# Nanobody changes against ABC-three component system middle component 4

A histidine on a helix marks the site studied here, flanked by hydrophobic side chains and near a lysine-bearing loop. The target is ABC-three component system middle component 4 from the Bacillus cereus group, and the binder is a nanobody. All structures and outcomes are computed by a model that predicts the complex, and none is measured.

Target sequence: MRNLPFIIPNLELNFRISMILIILLHLSTTKKGNMHLTIDRINMYDFLLKHPQVLKELLKKEKKKELILQENEFNNVEELFPNYSFQTKQKEIKKILIILSSFNYVSISIEKDIFFTITEEGINSITEVDAEFKKRADELCILMKSLQSMSTNQLHLKVQNIIKGETNR

Starting nanobody: QVQLQESGGGLVQAGGSLRLSCAASGTNFSLISWGWYRQAPGKQREWVAGINLHGDTNYADFVKGRFTISRDNAKNTVFLQMNSLKPEDTAVYYCNRIIAPGTISDGPWGKGTQVTVSS

Predicted structure:
């Protein structure tokens, strides 16, 4: 794929959209079939996809299947702060979900909470995602299915503790 | 366009077995969660079983233990193995994409396949 200067801003947005679509594809429902993805959950999974070192440590501490990091996935800890704020990142996720909704790529269900799922149009758009990127994102999302049984508050606290440990070196 | 073709229905006696098939085309079959639904005359369509893209299966309480859903991604086909059939299983059976177990798809729907269980 040729890299053109005029495509770079759209390329970053396309990666963000693709990441959220792959989360929706794999994680919208639990193994038992319950709807799962709130904005908070999407935000957490998006963070873990972008920080596989944190995901690896979390899976290890929860005694889940081991994540083997790729070489380019080491040494991302310098981008983390002990008081990392998920509220700021949640605003970005809301904007992406609005964009996806405008394309009819996501569906919203209102029950006791607001849940997001992927539409067939969203699934069709995933087939256009770069194959190497999609393959890795699929692998990470499949591993994260084992985290679905943890409450959102527990997940948030455990991730925050790992961030503190990584950034206090 | 998604096209759905259900087959394998028929008349069987109580305690018998049938295997339903659903061929789907015009869609990204392997990325979709699939389900079976049924509709008896004068009743609302109800979810029977589902299988997600990872192969996890879920069943309505009334059919648990008697039916087995499966999928073959190479053939774009979803199956329902129905054992120990009862007269109350008599209905037209449909396949469709599911969002979550227990939810009803908006369509499109195929013609379905009739299952009739005699006592």

Numbering is sequential along each chain and follows no antibody scheme. In the starting model, the binder's first antigen-binding loop, CDR1, meets the target's helical residues Leu25, Glu120, Ile123 and Asn124. CDR2 reaches target Leu25, His26 and Lys145, along with loop residues Lys31 and Lys32. CDR3 touches Gly33 and Met35 in that loop, strand residues Thr117 and Ile118, and Glu120.

Each mutant is made from the running best, initially the starting nanobody. All changes are in the binder.

## 1. Leu31Val + Asp56Leu

On the matter of Leu31Val + Asp56Leu, predicted binding suffers badly. Binder Leu31 in CDR1 rests against target Leu25 and Ile123, while Asp56 in CDR2 lies beside target Lys31. The mutant cannot be placed reliably. Shortening a hydrophobic side chain and removing a negative charge near a lysine could each contribute.

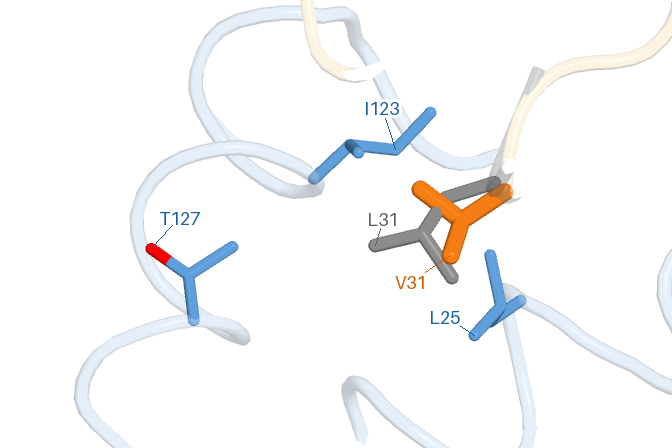
Leu31Val laid onto the earlier pose, with the old side chain gray, the new one orange, and target Leu25, Ile123 and Thr127 blue. Each close-up shows one of several predicted models, with close polar atoms joined by dashes; the text follows the consensus of the predictions, so the two can differ.

## 2. Asn58Gly

Relative to the running best, Asn58Gly makes the predicted interaction much weaker. Binder Asn58 in CDR2 hydrogen-bonds to the backbone of target Lys32. Glycine has no side chain to offer and adds flexibility, either of which may explain why the model finds no dependable binding arrangement.

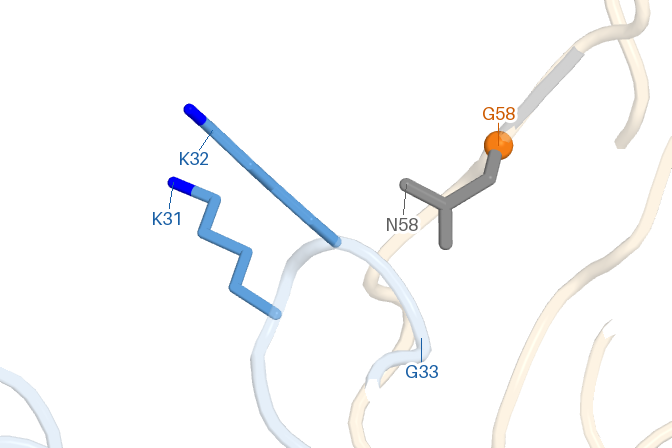
Asn58Gly beside target Lys31, Lys32 and Gly33.

## 3. Ile98Trp

Change: Ile98Trp. Predicted effect on the binder's hold: tighter. Neither residue at this CDR3 position touches the target consistently, so direct contacts do not explain the gain. Binder Asn58 gives up its hydrogen bond to the backbone of target Lys32 and bonds to that of Lys31. This mutant becomes the running best.

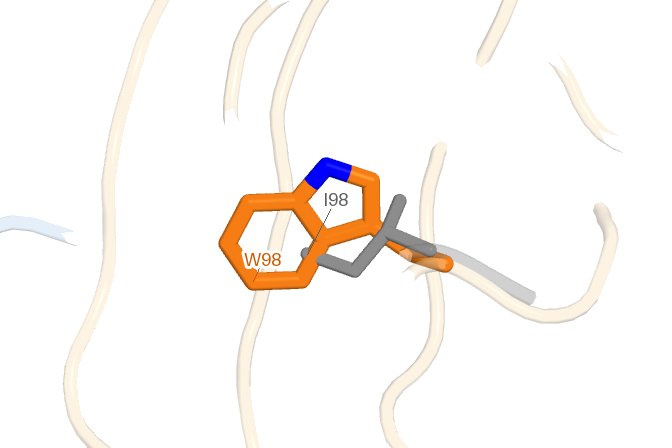
Ile98Trp, with no target residue close enough to be drawn.

## 4. Asn58Phe

Asn58Phe is likely detrimental to binding, as modelled against the running best. The phenyl ring lies along target Lys31, Lys32 and Gly33 but cannot make asparagine's hydrogen bond to the Lys31 backbone. Broader contact with this loop apparently does not make up for the lost polar interaction.

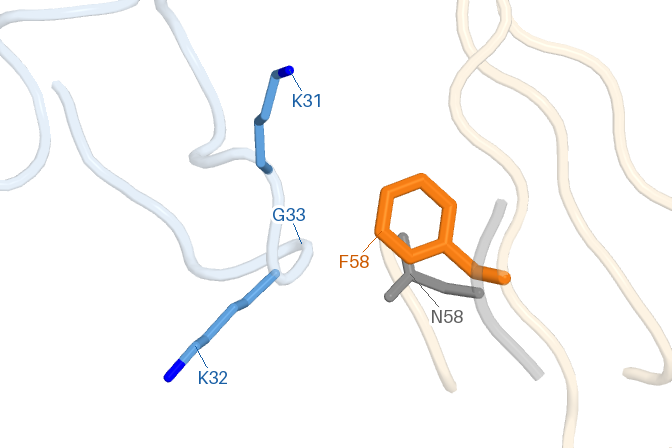
Asn58Phe beside target Lys31, Lys32 and Gly33.

## 5. Ile32Lys + Asn58Ser

With Ile32Lys + Asn58Ser, predicted binding suffers heavily. Binder Ile32 in CDR1 leans on target Ile123, and Asn58 bonds to the target loop. The mutant's position is uncertain. Lysine brings charge to a hydrophobic contact and serine shortens the reach to the loop, but their effects cannot be separated.

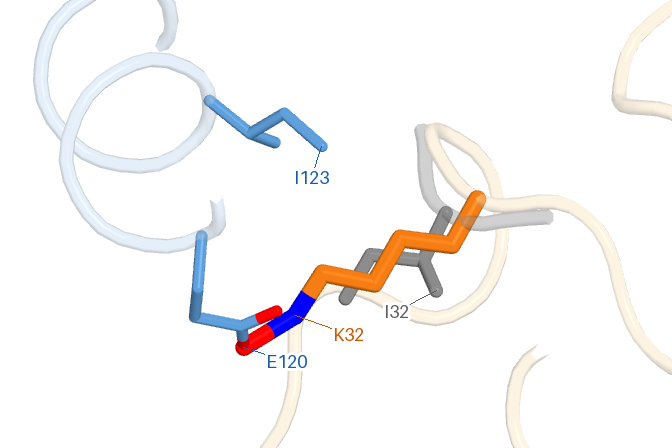
Ile32Lys near target Glu120 and Ile123.

## 6. Thr27His + Asn58Gln

Relative to the running best, Thr27His + Asn58Gln makes the modelled interaction weaker. Binder Thr27 in CDR1 hydrogen-bonds to target Glu120, whereas histidine finds no lasting partner. Gln58 keeps the backbone bond to target Lys31 and adds another to Lys32. Binder Asn28 and His54 also gain contact with target Ile123 and Ile142, respectively. The lost Glu120 bond may outweigh these gains, though the longer glutamine could carry its own cost.

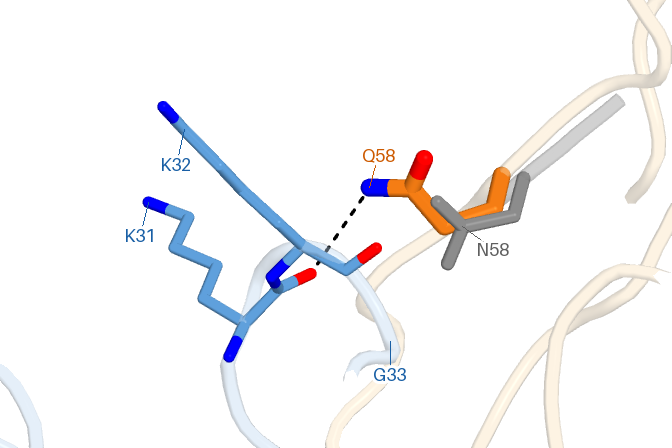
Asn58Gln beside target Lys31, Lys32 and Gly33.

## 7. Leu31Trp + Asp56Gln

Change: Leu31Trp + Asp56Gln. Expected effect on the hold: far looser. No trustworthy complex emerges. Tryptophan may be too bulky for leucine's place against target Leu25 and Ile123, and glutamine removes the negative charge beside target Lys31.

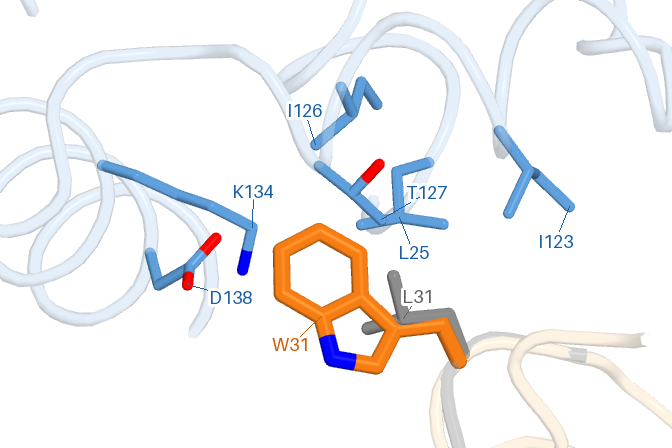
Leu31Trp laid onto the earlier pose, near target Leu25, Ile123, Thr127 and Lys134.

## 8. His54Phe

His54Phe is predicted to be highly detrimental to binding. Binder His54 in CDR2 hydrogen-bonds to target His26 and nestles against both it and Lys145. With phenylalanine, the model cannot settle on a placement. An aromatic ring alone seems insufficient, suggesting that histidine's ring nitrogens or compact shape matter.

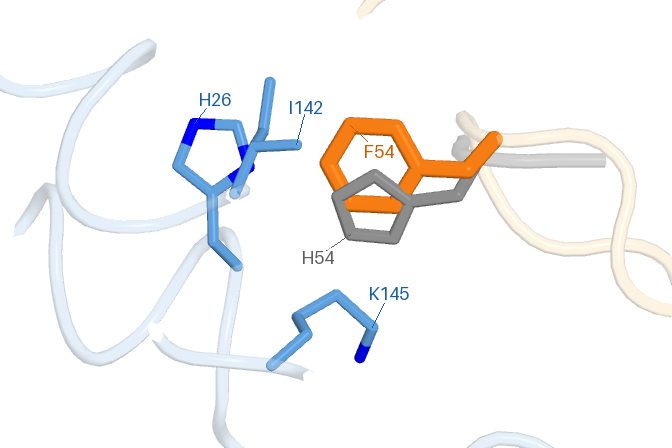
His54Phe laid onto the earlier pose, near target His26, Ile142 and Lys145.

## 9. His54Tyr + Asn58Tyr

As for His54Tyr + Asn58Tyr, computed binding suffers greatly. The side chains that bond to target His26 and the Lys31 backbone are both replaced, and the docking becomes unreliable. Tyrosine can hydrogen-bond, but its hydroxyl sits farther out than the original polar groups and may miss their partners.

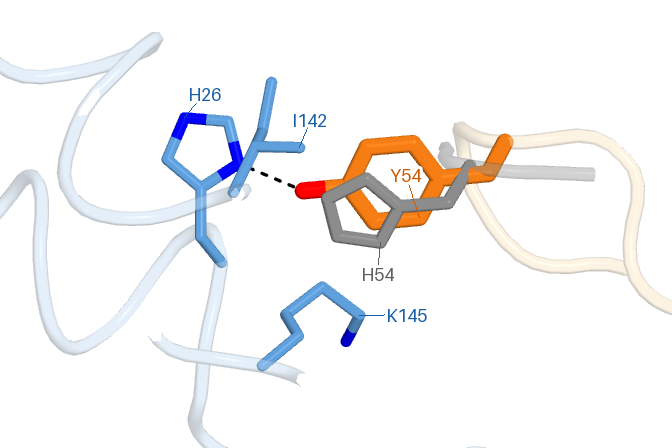
His54Tyr near target His26, Ile142 and Lys145.

## 10. Leu31Phe

Relative to the running best, Leu31Phe makes the predicted interaction far weaker. The ring keeps contact with target Ile123 but leaves Leu25 for Thr127 and Lys134. This isolated change suggests that leucine's fit between Leu25 and Ile123 matters more than added hydrophobic bulk.

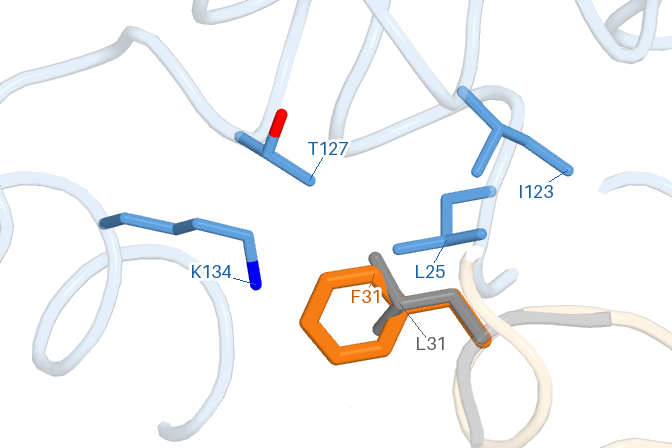
Leu31Phe among target Leu25, Ile123, Thr127 and Lys134.

## 11. Leu31Met + Asn58Asp

Change: Leu31Met + Asn58Asp. Modelled effect on the hold: much looser. The binder has no well-defined position. Methionine lacks the branched shape that leucine presents to target Leu25 and Ile123, and aspartate cannot donate a hydrogen bond to a backbone carbonyl of the target loop. Either could be responsible.

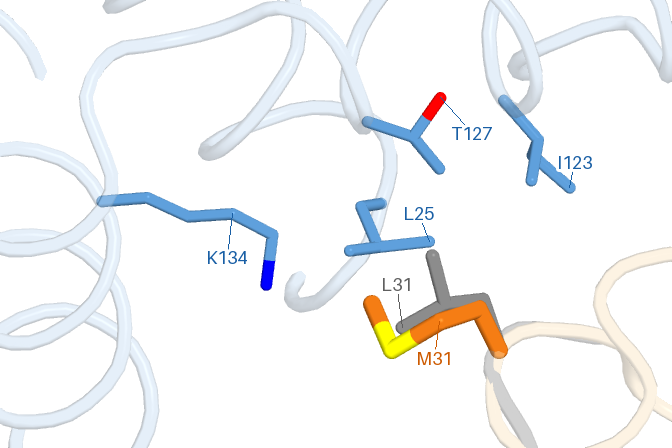
Leu31Met laid onto the earlier pose, near target Leu25, Ile123, Thr127 and Lys134.

## 12. Asn28Thr + Asn58Ser

Asn28Thr + Asn58Ser is likely very detrimental to binding, by prediction. In CDR1, Thr28 still touches target Thr127 but loses asparagine's hydrogen bond to Asn124. Ser58 only grazes target Lys32, without the bond to Lys31, and the bond from binder Thr27 to target Glu120 also disappears. Both new side chains may be too short for their polar partners.

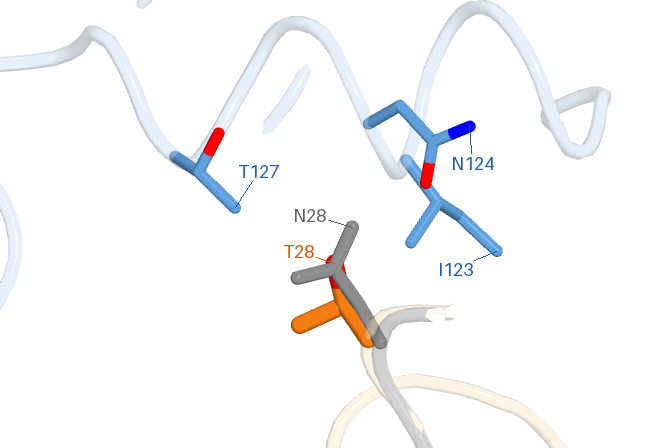
Asn28Thr near target Ile123, Asn124 and Thr127.

## 13. Arg97Lys

On the matter of Arg97Lys, predicted binding is essentially unaffected. Binder Arg97 in CDR3 hydrogen-bonds to the backbone of target Ile118 and touches Thr119. Lysine instead forms a salt bridge with target Glu120, which binder Ile32 now also contacts. The exchange appears roughly even, and the running best keeps arginine.

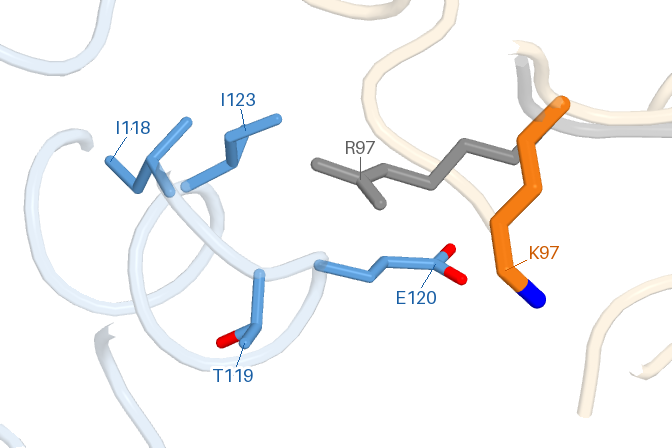
Arg97Lys near target Ile118, Thr119, Glu120 and Ile123.

## 14. His54Arg + Arg97Phe

Relative to the running best, His54Arg + Arg97Phe makes the computed interaction much weaker. The model offers no credible arrangement. Arginine would put a long, positive side chain near target His26 and Lys145, where repulsion is possible. Phenylalanine's ring cannot bond to the backbone of target Ile118.

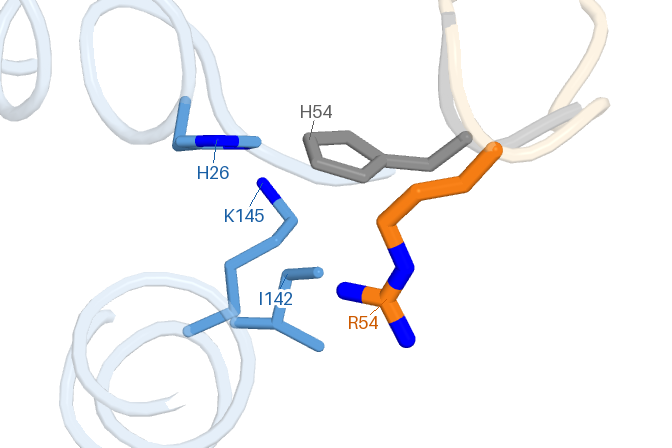
His54Arg laid onto the earlier pose, near target His26, Ile142 and Lys145.

## 15. Leu53Asn + Arg97Leu

Change: Leu53Asn + Arg97Leu. Predicted effect on the hold: far looser. Binder Leu53 in CDR2 covers target Leu25, a surface poorly suited to a polar amide. Leucine at 97 can supply neither the Ile118 backbone bond nor a salt bridge to target Glu120. The resulting placement is too uncertain to show which matters more.

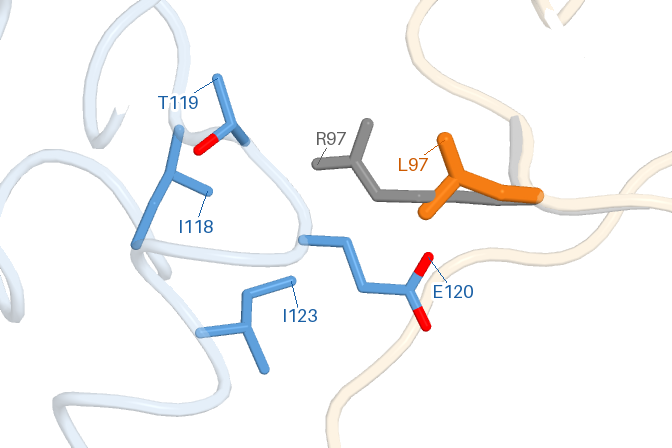
Arg97Leu laid onto the earlier pose, near target Ile118, Thr119, Glu120 and Ile123.

## 16. Leu31Ile + Arg97Ser

Leu31Ile + Arg97Ser is expected to be strongly detrimental to binding. Isoleucine branches closer to the backbone than leucine and may fit target Leu25 and Ile123 less well. Serine lacks arginine's charge and its reach toward target Ile118. These remain possibilities, since the modelled complex is unreliable.

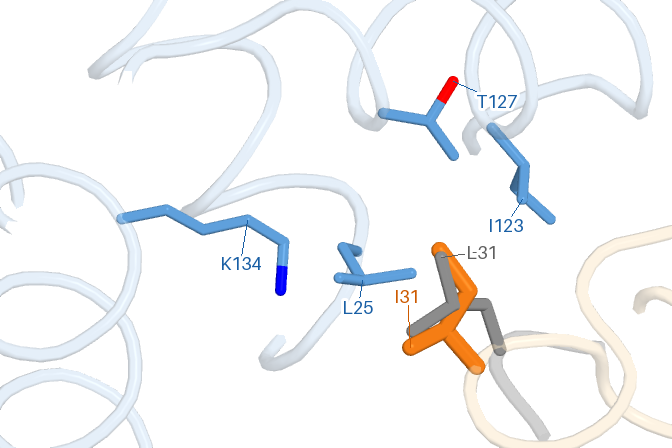
Leu31Ile near target Leu25, Ile123, Thr127 and Lys134.

## 17. Ile99Val + Pro101Ser

With Ile99Val + Pro101Ser, predicted binding improves. In CDR3, Val99 preserves isoleucine's contact with target Thr117. Where Pro101 simply rests on target Gly33, Ser101 hydrogen-bonds to the Lys32 backbone and makes a backbone-to-backbone bond with Gly33. Unlike proline, serine has both a hydroxyl and a backbone NH, which plausibly helps, although neither change is tested alone.

Binder Asn58 switches its bond from target Lys31 back to Lys32, Trp98 now touches Lys32, and His54 gains contact with target Ile142. Both changes join Ile98Trp in the running best.

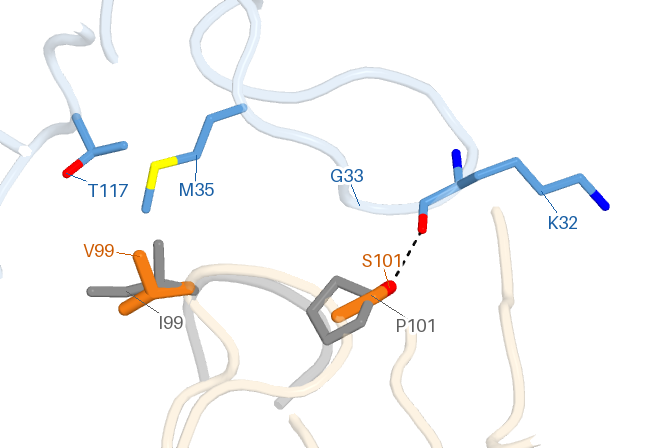
Ile99Val + Pro101Ser beside target Lys32, Gly33, Met35 and Thr117.

## 18. Leu31Tyr + Leu53Gln

Relative to the running best, Leu31Tyr + Leu53Gln makes the predicted interaction far weaker. Tyr31 touches target Leu25 and Thr127 but loses Ile123, and Gln53 hardly reaches Leu25. Binder Asn28 gains a hydrogen bond to target Thr127, while His54 loses both its bond and its close contact with target His26. Disturbing the hydrophobic patch seems to unsettle the neighbouring histidine pair.

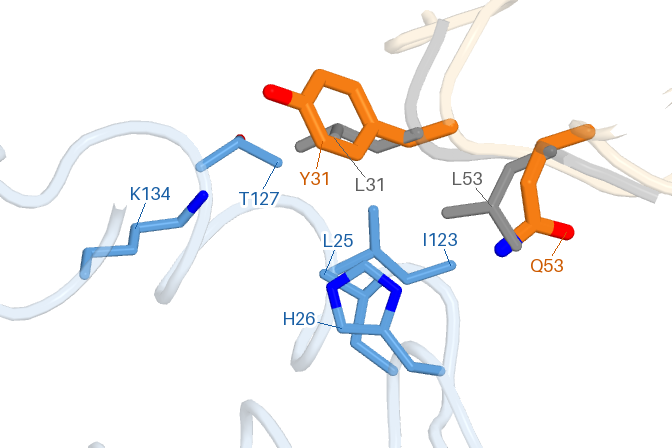
Leu31Tyr + Leu53Gln near target Leu25, His26, Ile123, Thr127 and Lys134.

## The final design

The overall best is mutant 17, carrying Ile98Trp + Ile99Val + Pro101Ser, all in CDR3. It is predicted to bind far better than the starting nanobody, and its interface is modelled with confidence.

Final sequence: QVQLQESGGGLVQAGGSLRLSCAASGTNFSLISWGWYRQAPGKQREWVAGINLHGDTNYADFVKGRFTISRDNAKNTVFLQMNSLKPEDTAVYYCNRWVASGTISDGPWGKGTQVTVSS

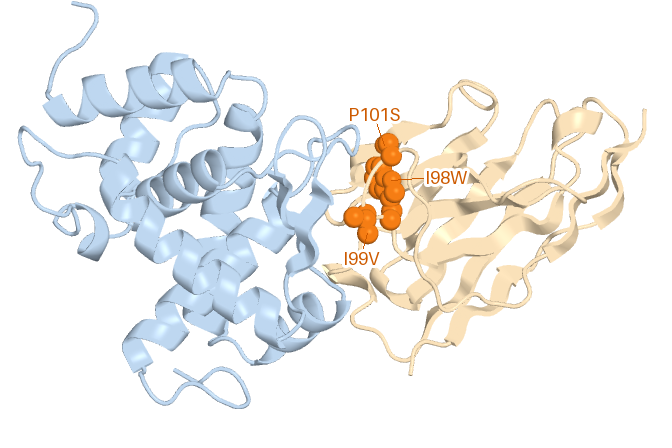
The final complex, with the target pale blue, the binder pale orange and the side chains that differ from the start as orange spheres.

## What this target wants

The predictions favor a closely fitted hydrophobic cover for target Leu25 and Ile123, supplied by binder Leu31, Ile32 and Leu53. Every mutant replacing one of these fares much worse, though only Leu31Phe is isolated. Beside them, the model prefers histidine at binder 54, bonded to target His26 and touching Ile142 and Lys145. Larger aromatic rings at 31 or 54, and polar residues at 32 or 53, are best avoided.

Along the target's Lys31 to Gly33 loop, the predictions favor hydrogen bonds to the backbone, from binder Asn58 and from Ser101, introduced together with Val99. Glycine or phenylalanine at 58 is unfavorable, and no other replacement there is part of an improvement. Trp98 is favored and ends up against target Lys32 and Gly33, although its initial benefit is unexplained.

Binder position 97 appears to suit a long, positive side chain, either arginine reaching the target's Ile118 backbone or lysine reaching Glu120. On weaker evidence from paired changes, the predictions also favor keeping binder Asn28 for target Asn124, Asp56 beside target Lys31, and Thr27, although its bond to target Glu120 is absent from the final model.